The target is a 2'-5' RNA ligase family protein from Pseudonocardiales, possibly a single domain of it, and the binder is a 118-residue nanobody.

Target sequence: MAEAVDARLASAAAEQVRRLRADLASVGLPVPESEPSVRFALANAIPKAVREQLTEDLRLLVLPEVWLATLGSALTSEPALVLAAVPDAELLAAHNRVHDALAGRVRGAAARHLPGQWVPHCPLSRELTRTQLGRAMSALGVVKPLRAKVTAVGITDTRTGTFTPLRGP

Starting nanobody: QVKLEESGGGLVQAGGSLRLSCAASGSISRILVIGWFRQAPGKEREFVADIDWSGSSTYYADSVKGRFTIYRDNYKNTVYLQMNSLKPEDTAVYYCNAYVRGESRNYWGQGTQVTVSS

Structure prediction before any mutation:
Amino acid sequence: MAEAVDARLASAAAEQVRRLRADLASVGLPVPESEPSVRFALANAIPKAVREQLTEDLRLLVLPEVWLATLGSALTSEPALVLAAVPDAELLAAHNRVHDALAGRVRGAAARHLPGQWVPHCPLSRELTRTQLGRAMSALGVVKPLRAKVTAVGITDTRTGTFTPLRGP
Amino acid sequence: QVKLEESGGGLVQAGGSLRLSCAASGSISRILVIGWFRQAPGKEREFVADIDWSGSSTYYADSVKGRFTIYRDNYKNTVYLQMNSLKPEDTAVYYCNAYVRGESRNYWGQGTQVTVSS
Repeated sequence: MAEAVDARLASAAAEQVRRLRADLASVGLPVPESEPSVRFALANAIPKAVREQLTEDLRLLVLPEVWLATLGSALTSEPALVLAAVPDAELLAAHNRVHDALAGRVRGAAARHLPGQWVPHCPLSRELTRTQLGRAMSALGVVKPLRAKVTAVGITDTRTGTFTPLRGP
Repeated sequence: QVKLEESGGGLVQAGGSLRLSCAASGSISRILVIGWFRQAPGKEREFVADIDWSGSSTYYADSVKGRFTIYRDNYKNTVYLQMNSLKPEDTAVYYCNAYVRGESRNYWGQGTQVTVSS
């Protein structure tokens, strides 16, 4: 099973994401059950000592805003509709801080979340077939860019969806 | 800057062995972790193995555990991937990768092709 470092969006942005997900669900498309977030890292496990180091590293970090400005989809092994974020300097710095704590200390780090490989995003759907992806794009009307504050960073157990905050408001 | 040069790829029959090498140069004292990823056609680049630059802590993907061994030679600034009991599904371009603390990107080699025939 896998554990992730996730950044949760502030309630105003999270509500907008949930509304978009509800639009997709209303036409029968699969949507995530998890709270709206941006995934910074994914690994097979994140040990307690690493979580403690992350907690210390995150304490003084200025949490970035996330500019969700692109509607898109990953076209690889997990095609899902997402809001992709602009990878600005503050977002990338926060991402680097997380990966400095993880490197060499976690097992099975996913390549697509490493610095230089990361496309930051907030999922709108679960995996879609190509036909479903077309339907999803048609089901969403005008989707405006969304500027989201990050209010919490924590560990998500991807099997259960359980979120354990390391840094909150 | 860190520069990574891979070598040792090639064509091998299933059950065979290869050893990949990655020579690191430049600002190598800043490397935190160095290792290998691989990418098969049409698939995402996936983690294979890594090793702590300043220590001997290693980690392996489940798909290669027990068959592959990563190790380094501090005198040559070179990391090796010994690949045994190779399978056709190990066919991929293998990339050396180094993580440097606080940078917005990893360093990657150009890749070396490994082809395992049945």

The site spans target helix residues N96, D100, L102, A111 and R112, together with loop residues including N44, S77, A103, G104, R107, G108 and P115. All structures and binding effects here come from computation, not from laboratory tests.

Numbering is sequential along each chain rather than by an antibody scheme. Each trial mutates the reference, meaning the best design so far. The starting nanobody, our first reference, has no reliably modelled pose.

## Trial 1: Y99L

Would Y99L, in the binder's CDR3 loop, leave binding unaffected?

Result: No, predicted binding drops. Leucine replaces the aromatic ring with a smaller hydrophobic group, but neither design docks reliably, so contacts cannot explain the loss.

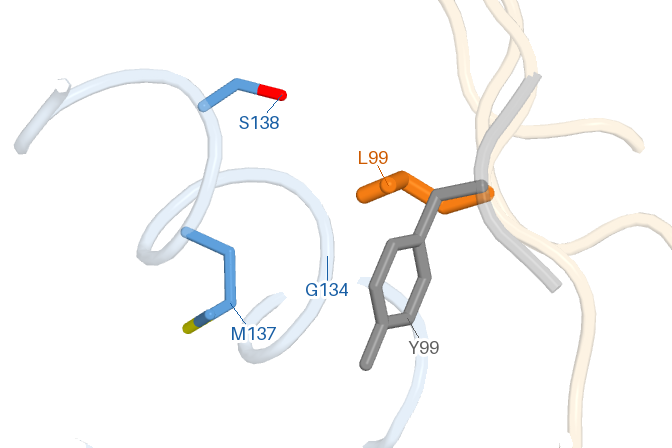
Y99L near target G134, M137 and S138, with the old side chain gray, the new one orange and target residues blue. Each close-up shows one of several predicted models, with close polar atoms joined by dashes; the description keeps to bonds found in a majority of the models.

## Trial 2: Y99Q/N106T

Is Y99Q/N106T, both in CDR3, likely to hurt the interaction?

Result: Yes, it is predicted to hurt. Both new side chains can form hydrogen bonds, but the pose stays too uncertain to assign them partners.

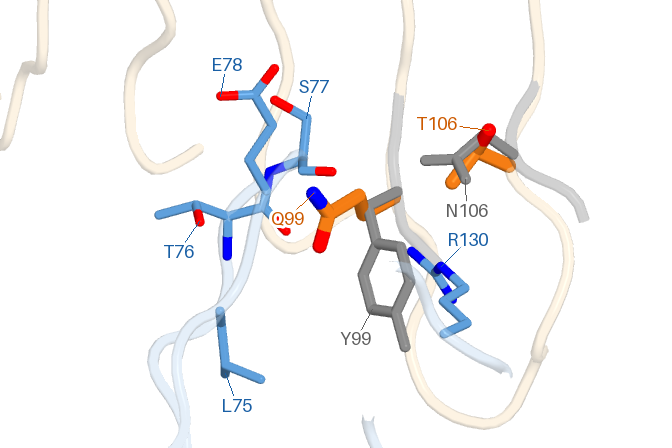
Y99Q/N106T with target L75, T76, S77, E78 and R130.

## Trial 3: Y59F/S104D

Is Y59F/S104D expected to enhance or reduce affinity?

Result: It is expected to reduce it. CDR2 loses a hydroxyl and CDR3 gains a negative charge. Without a dependable pose, neither mutation can be singled out.

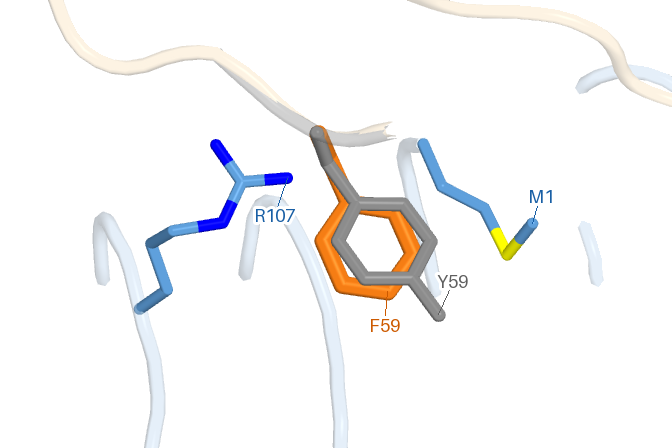
Y59F with target M1 and R107.

## Trial 4: G102I

Would the G102I variant be preferred over the reference?

Result: No, the reference is predicted to bind better. Isoleucine may restrict CDR3 where glycine lets it bend, though no settled pose supports that guess.

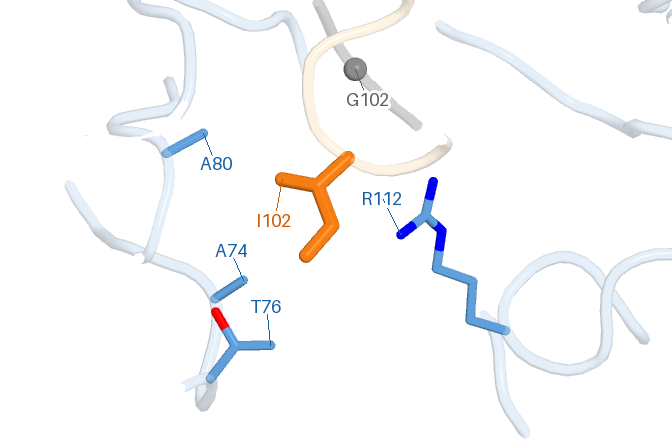
G102I with target A74, T76, A80 and R112.

## Trial 5: R101H/R105Y

Would R101H/R105Y leave binding unchanged?

Result: No, modelled binding falls. CDR3 trades two positive charges for rings, and the nanobody's placement remains unresolved.

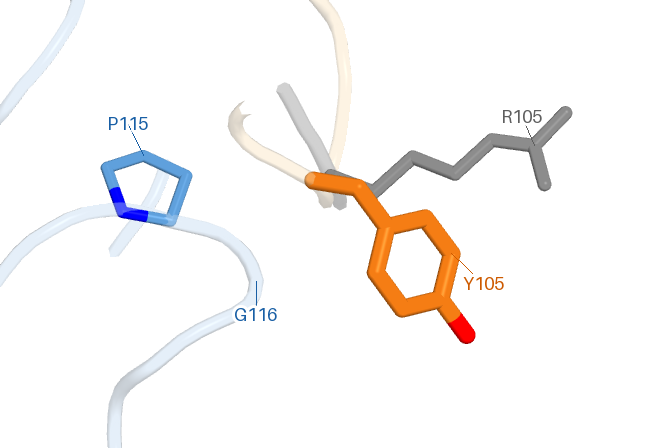
R105Y with target P115 and G116.

## Trial 6: L32Y/S104V

Is L32Y/S104V likely to weaken the interaction?

Result: Yes, the prediction is weaker. CDR1 gains an aromatic ring and CDR3 a branched hydrophobic group, with no trustworthy contacts to interpret.

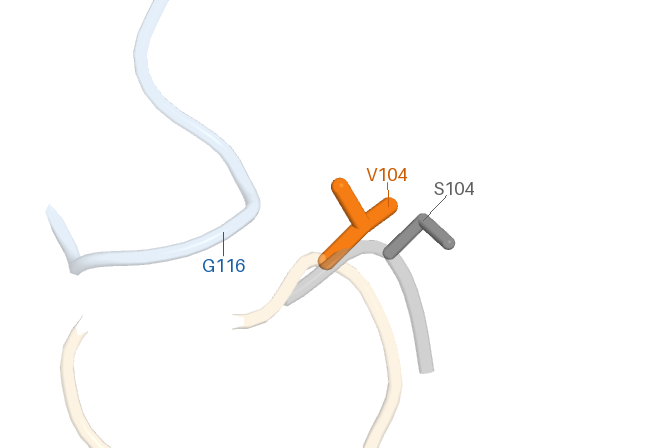
S104V with target G116.

## Trial 7: V33I

Should V33I, in CDR1, raise or lower affinity?

Result: It is expected to raise it. A confident pose appears, with binder I33 resting against target R107. The extra carbon may help it reach the arginine's hydrocarbon stem. V33I is carried forward into the new reference.

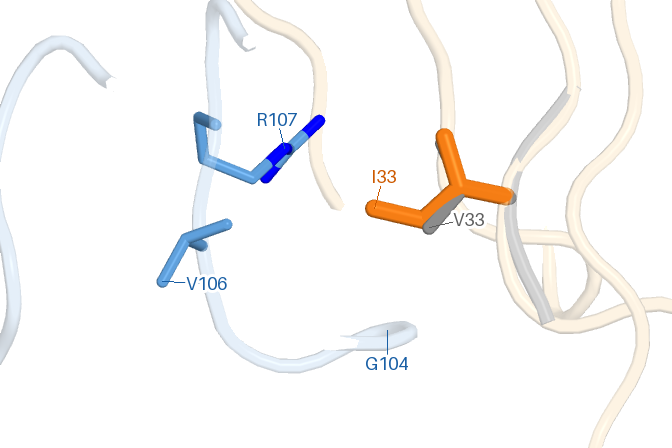
V33I with target G104, V106 and R107, the old binder overlaid on the new pose.

## Trial 8: D52E

Would D52E, in CDR2, engage the target better than the reference?

Result: No, neither is predicted to bind better. Binder D52 only grazes target R107, and the longer glutamate does likewise. The reference stays.

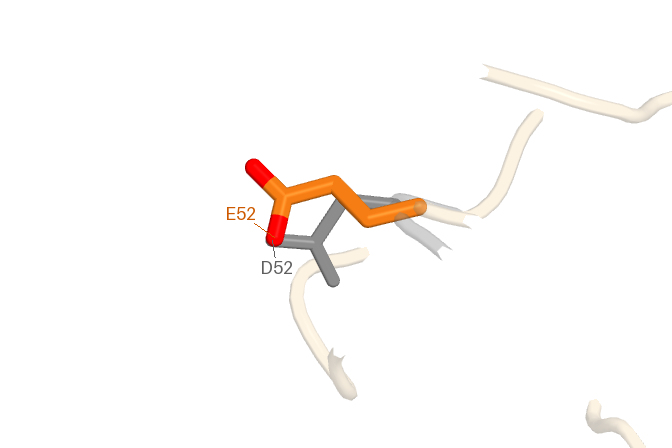
D52E, with no target residue near enough to draw.

## Trial 9: Y59F/Y99E

Is it true that Y59F/Y99E would leave binding unaffected?

Result: No, predicted binding rises sharply. In CDR2, F59 gives up tyrosine's hydrogen bond to target N44 but still lies against target N44, R107 and G108. In CDR3, E99 keeps tyrosine's contact with target A103 and adds a hydrogen bond to the backbone of target G104.

A carboxylate suits an exposed backbone NH, which could explain the gain, but the two mutations are not separated here. Both join the reference.

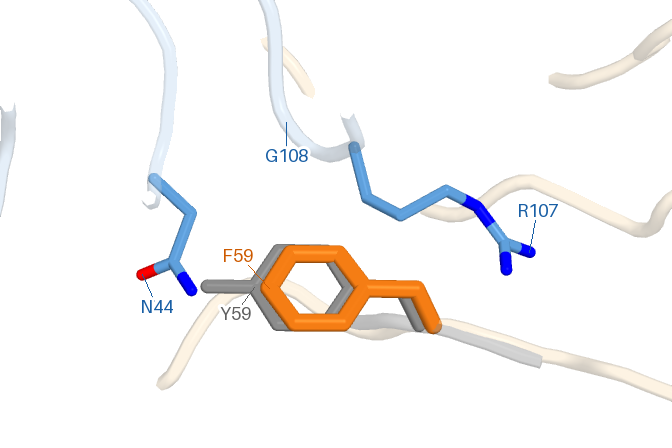
Y59F with target N44, R107 and G108.

## Trial 10: S57V

Is S57V, in CDR2, likely to hurt the interaction?

Result: Yes, the predicted loss is large. Binder S57 hydrogen-bonds to target R107 through both backbone and side chain. With valine, the pose becomes uncertain, suggesting that this small polar residue helps anchor the loop.

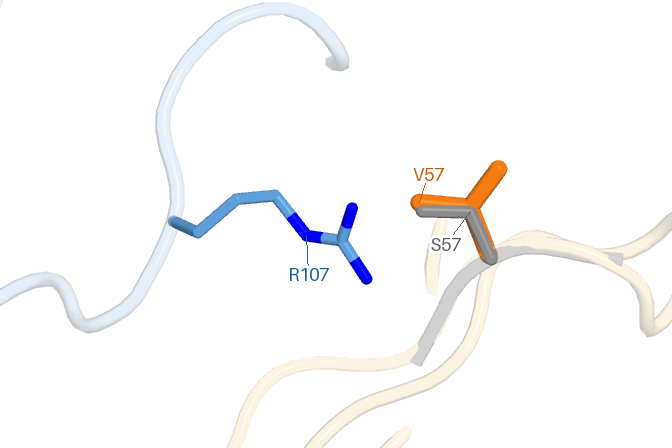
S57V with target R107, the variant overlaid on the earlier pose.

## Trial 11: D52E

On the present reference, is D52E expected to enhance or reduce affinity?

Result: It is expected to do neither. Binder E52 now forms a salt bridge with target R107, which D52 only brushes. A new charge pair need not pay off, perhaps because binder D50 already pairs with that arginine. The mutation is not kept.

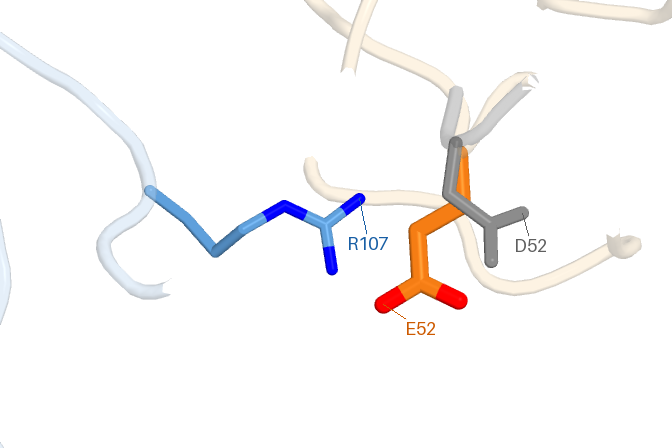
D52E with target R107.

## Trial 12: F59L/E99I

Would F59L/E99I be preferred over the reference?

Result: No, the reference is predicted to bind far better, and the variant has no reliable pose. Leucine lacks the flat ring that covers target N44, R107 and G108, while isoleucine's side chain cannot hydrogen-bond to target G104. Either loss could be responsible.

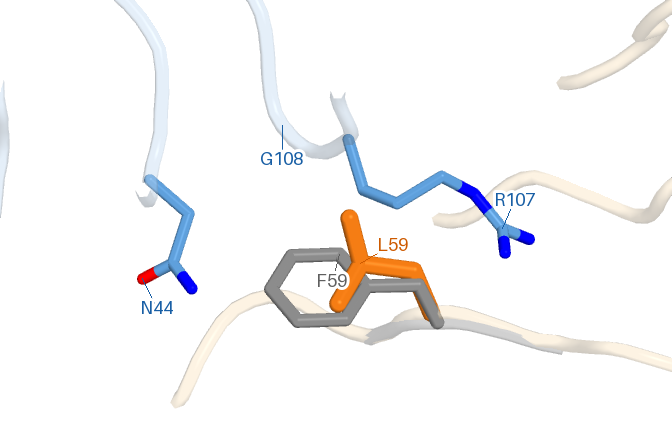
F59L with target N44, R107 and G108, the variant overlaid on the earlier pose.

## Trial 13: E99D/S104G

Would E99D/S104G, both in CDR3, leave binding unaffected?

Result: Yes, predicted binding is essentially unchanged. Binder D99 preserves the contact with target A103 and the bond to the target G104 backbone. Binder position 104, previously without a steady partner, bonds through its backbone to target D100, and binder I33 gains contact with target R107. These additions bring no net benefit, so the reference stays.

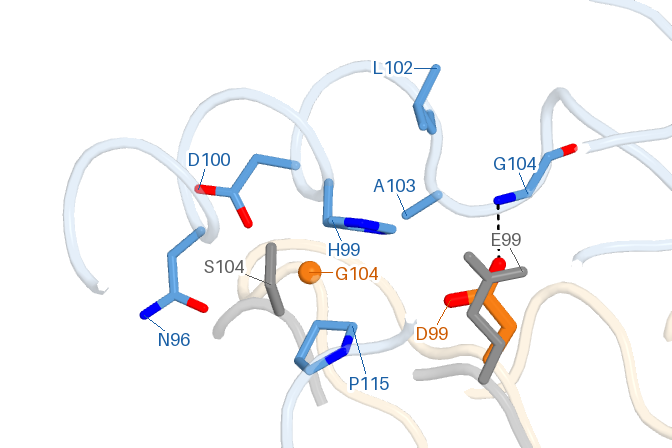
E99D/S104G with target residues including D100, A103, G104 and P115.

## Trial 14: D52E/S104G

Is D52E/S104G likely to harm the interaction?

Result: No, it is predicted to help. The contacts do not show why: binder position 52 still just skims target R107, and binder position 104 has no lasting contact before or after. Since D52E alone is neutral, glycine may let CDR3 settle more comfortably, by itself or in combination with E52. Both mutations are carried forward.

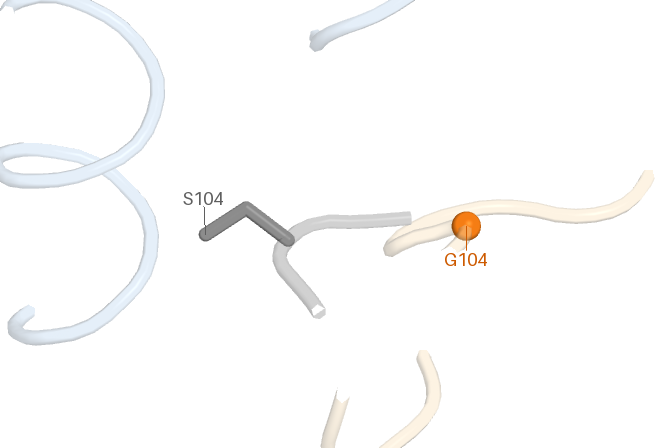
S104G, with no target residue near enough to draw.

## Trial 15: L32N/R105D

Is L32N/R105D expected to strengthen or weaken binding?

Result: It is expected to weaken it greatly. In the reference, binder L32 sits against target A103 and G104, while binder R105 forms a salt bridge with target D100 and leans on target P115.

The variant docks differently, with N32 hydrogen-bonded to target N44 and D105 pressed against the like-charged target E127. Losing a hydrophobic contact and reversing a paired charge could each dislodge the original pose.

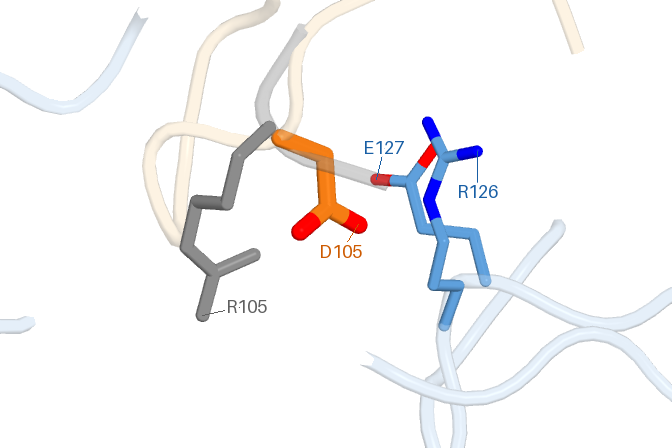
R105D with target R126 and E127, the old binder overlaid on the new pose.

## Trial 16: I33A/F59Y

Would I33A/F59Y engage the target better than the reference?

Result: No, its predicted binding is much weaker. Binder I33 touches target G104 in this reference, and alanine loses that contact. Y59 keeps the ring's packing and regains the hydrogen bond to target N44. Given trial 7, shortening position 33 is a plausible cause, but the hydroxyl may also contribute.

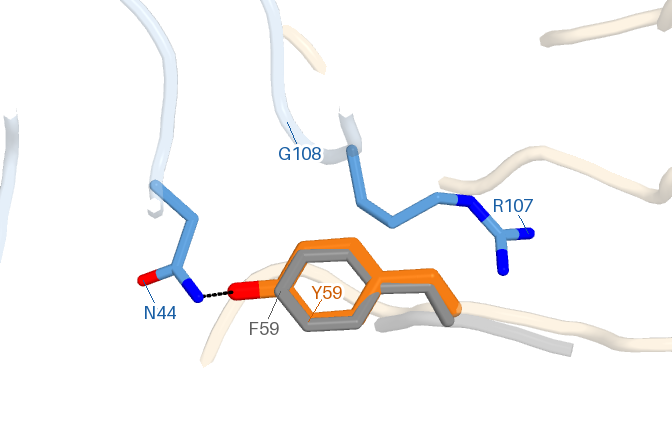
F59Y with target N44, R107 and G108.

## Trial 17: L32R/F59Y

Would L32R/F59Y leave binding as it is?

Result: No, modelled binding drops steeply. Binder R32 scarcely reaches target G104, whereas leucine fits against both target A103 and G104. A long, charged side chain seems ill suited to that small patch. Y59 again bonds to target N44, and because it appears in both this loss and the previous one, it cannot be cleared.

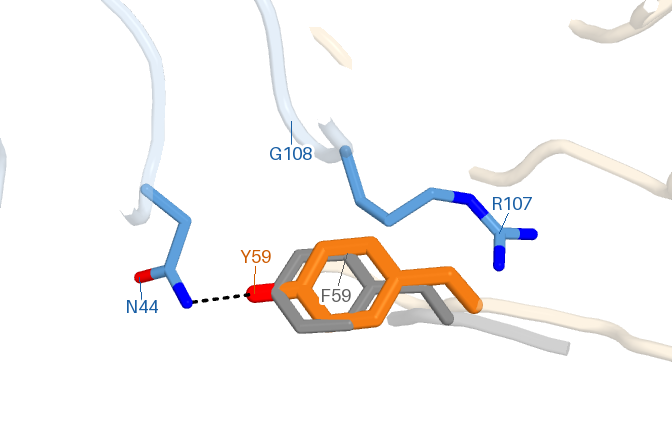
F59Y beside target N44, R107 and G108.

## Trial 18: D50G/E52D

Is D50G/E52D, both in CDR2, likely to hurt the interaction?

Result: Yes, it is predicted to hurt badly, and the pose is no longer dependable. Glycine removes binder D50's salt bridge with target R107, an arginine that E52 hardly touches. Earlier designs dock well with D52, so the lost bridge is the likelier cause.

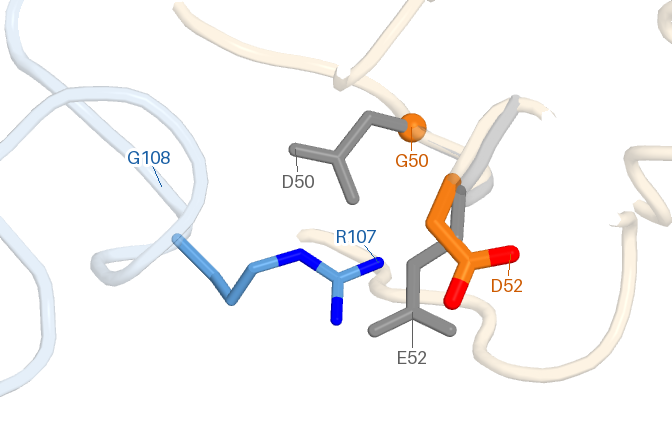
D50G/E52D with target R107 and G108, the variant overlaid on the earlier pose.

## What the target wants

The best design comes from trial 14 and carries V33I/D52E/Y59F/Y99E/S104G. It has a confidently modelled interface and is predicted to bind far better than the start.

Final nanobody: QVKLEESGGGLVQAGGSLRLSCAASGSISRILIIGWFRQAPGKEREFVADIEWSGSSTFYADSVKGRFTIYRDNYKNTVYLQMNSLKPEDTAVYYCNAEVRGEGRNYWGQGTQVTVSS

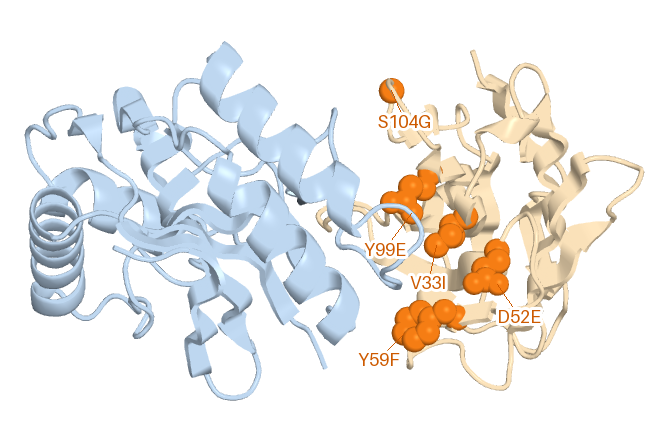
The whole final complex, with the target pale blue, the binder pale orange and mutated side chains as orange spheres.

The predictions favor surrounding target R107 with an acid at binder position 50, a small hydrogen-bonding serine at 57 and an aromatic ring at 59, where the best design has phenylalanine. Beside target A103 and G104, they favor the hydrophobic binder residues L32 and I33, plus an acid at 99 that bonds to the backbone. Binder R105 complements target D100, while binder E52 and G104 help as a pair without a clear contact to explain it.

The framework also contributes, though no trial tests these contacts. Binder F37 and R45 meet target A111, F47 covers target G108, and W108 lies against target L114 and Q117. Binder E44 forms a salt bridge with target R112, and binder G42 bonds backbone to backbone with target S77.

The predictions argue against valine at binder position 57. Less certainly, since these mutations come in pairs, they discourage polar residues at 32, shrinking 33, removing the acid at 50, losing the ring at 59 and reversing the charge at 105. Nonpolar aliphatic residues at 99 also fare poorly, and an extra hydrogen bond or salt bridge does not by itself guarantee better predicted binding.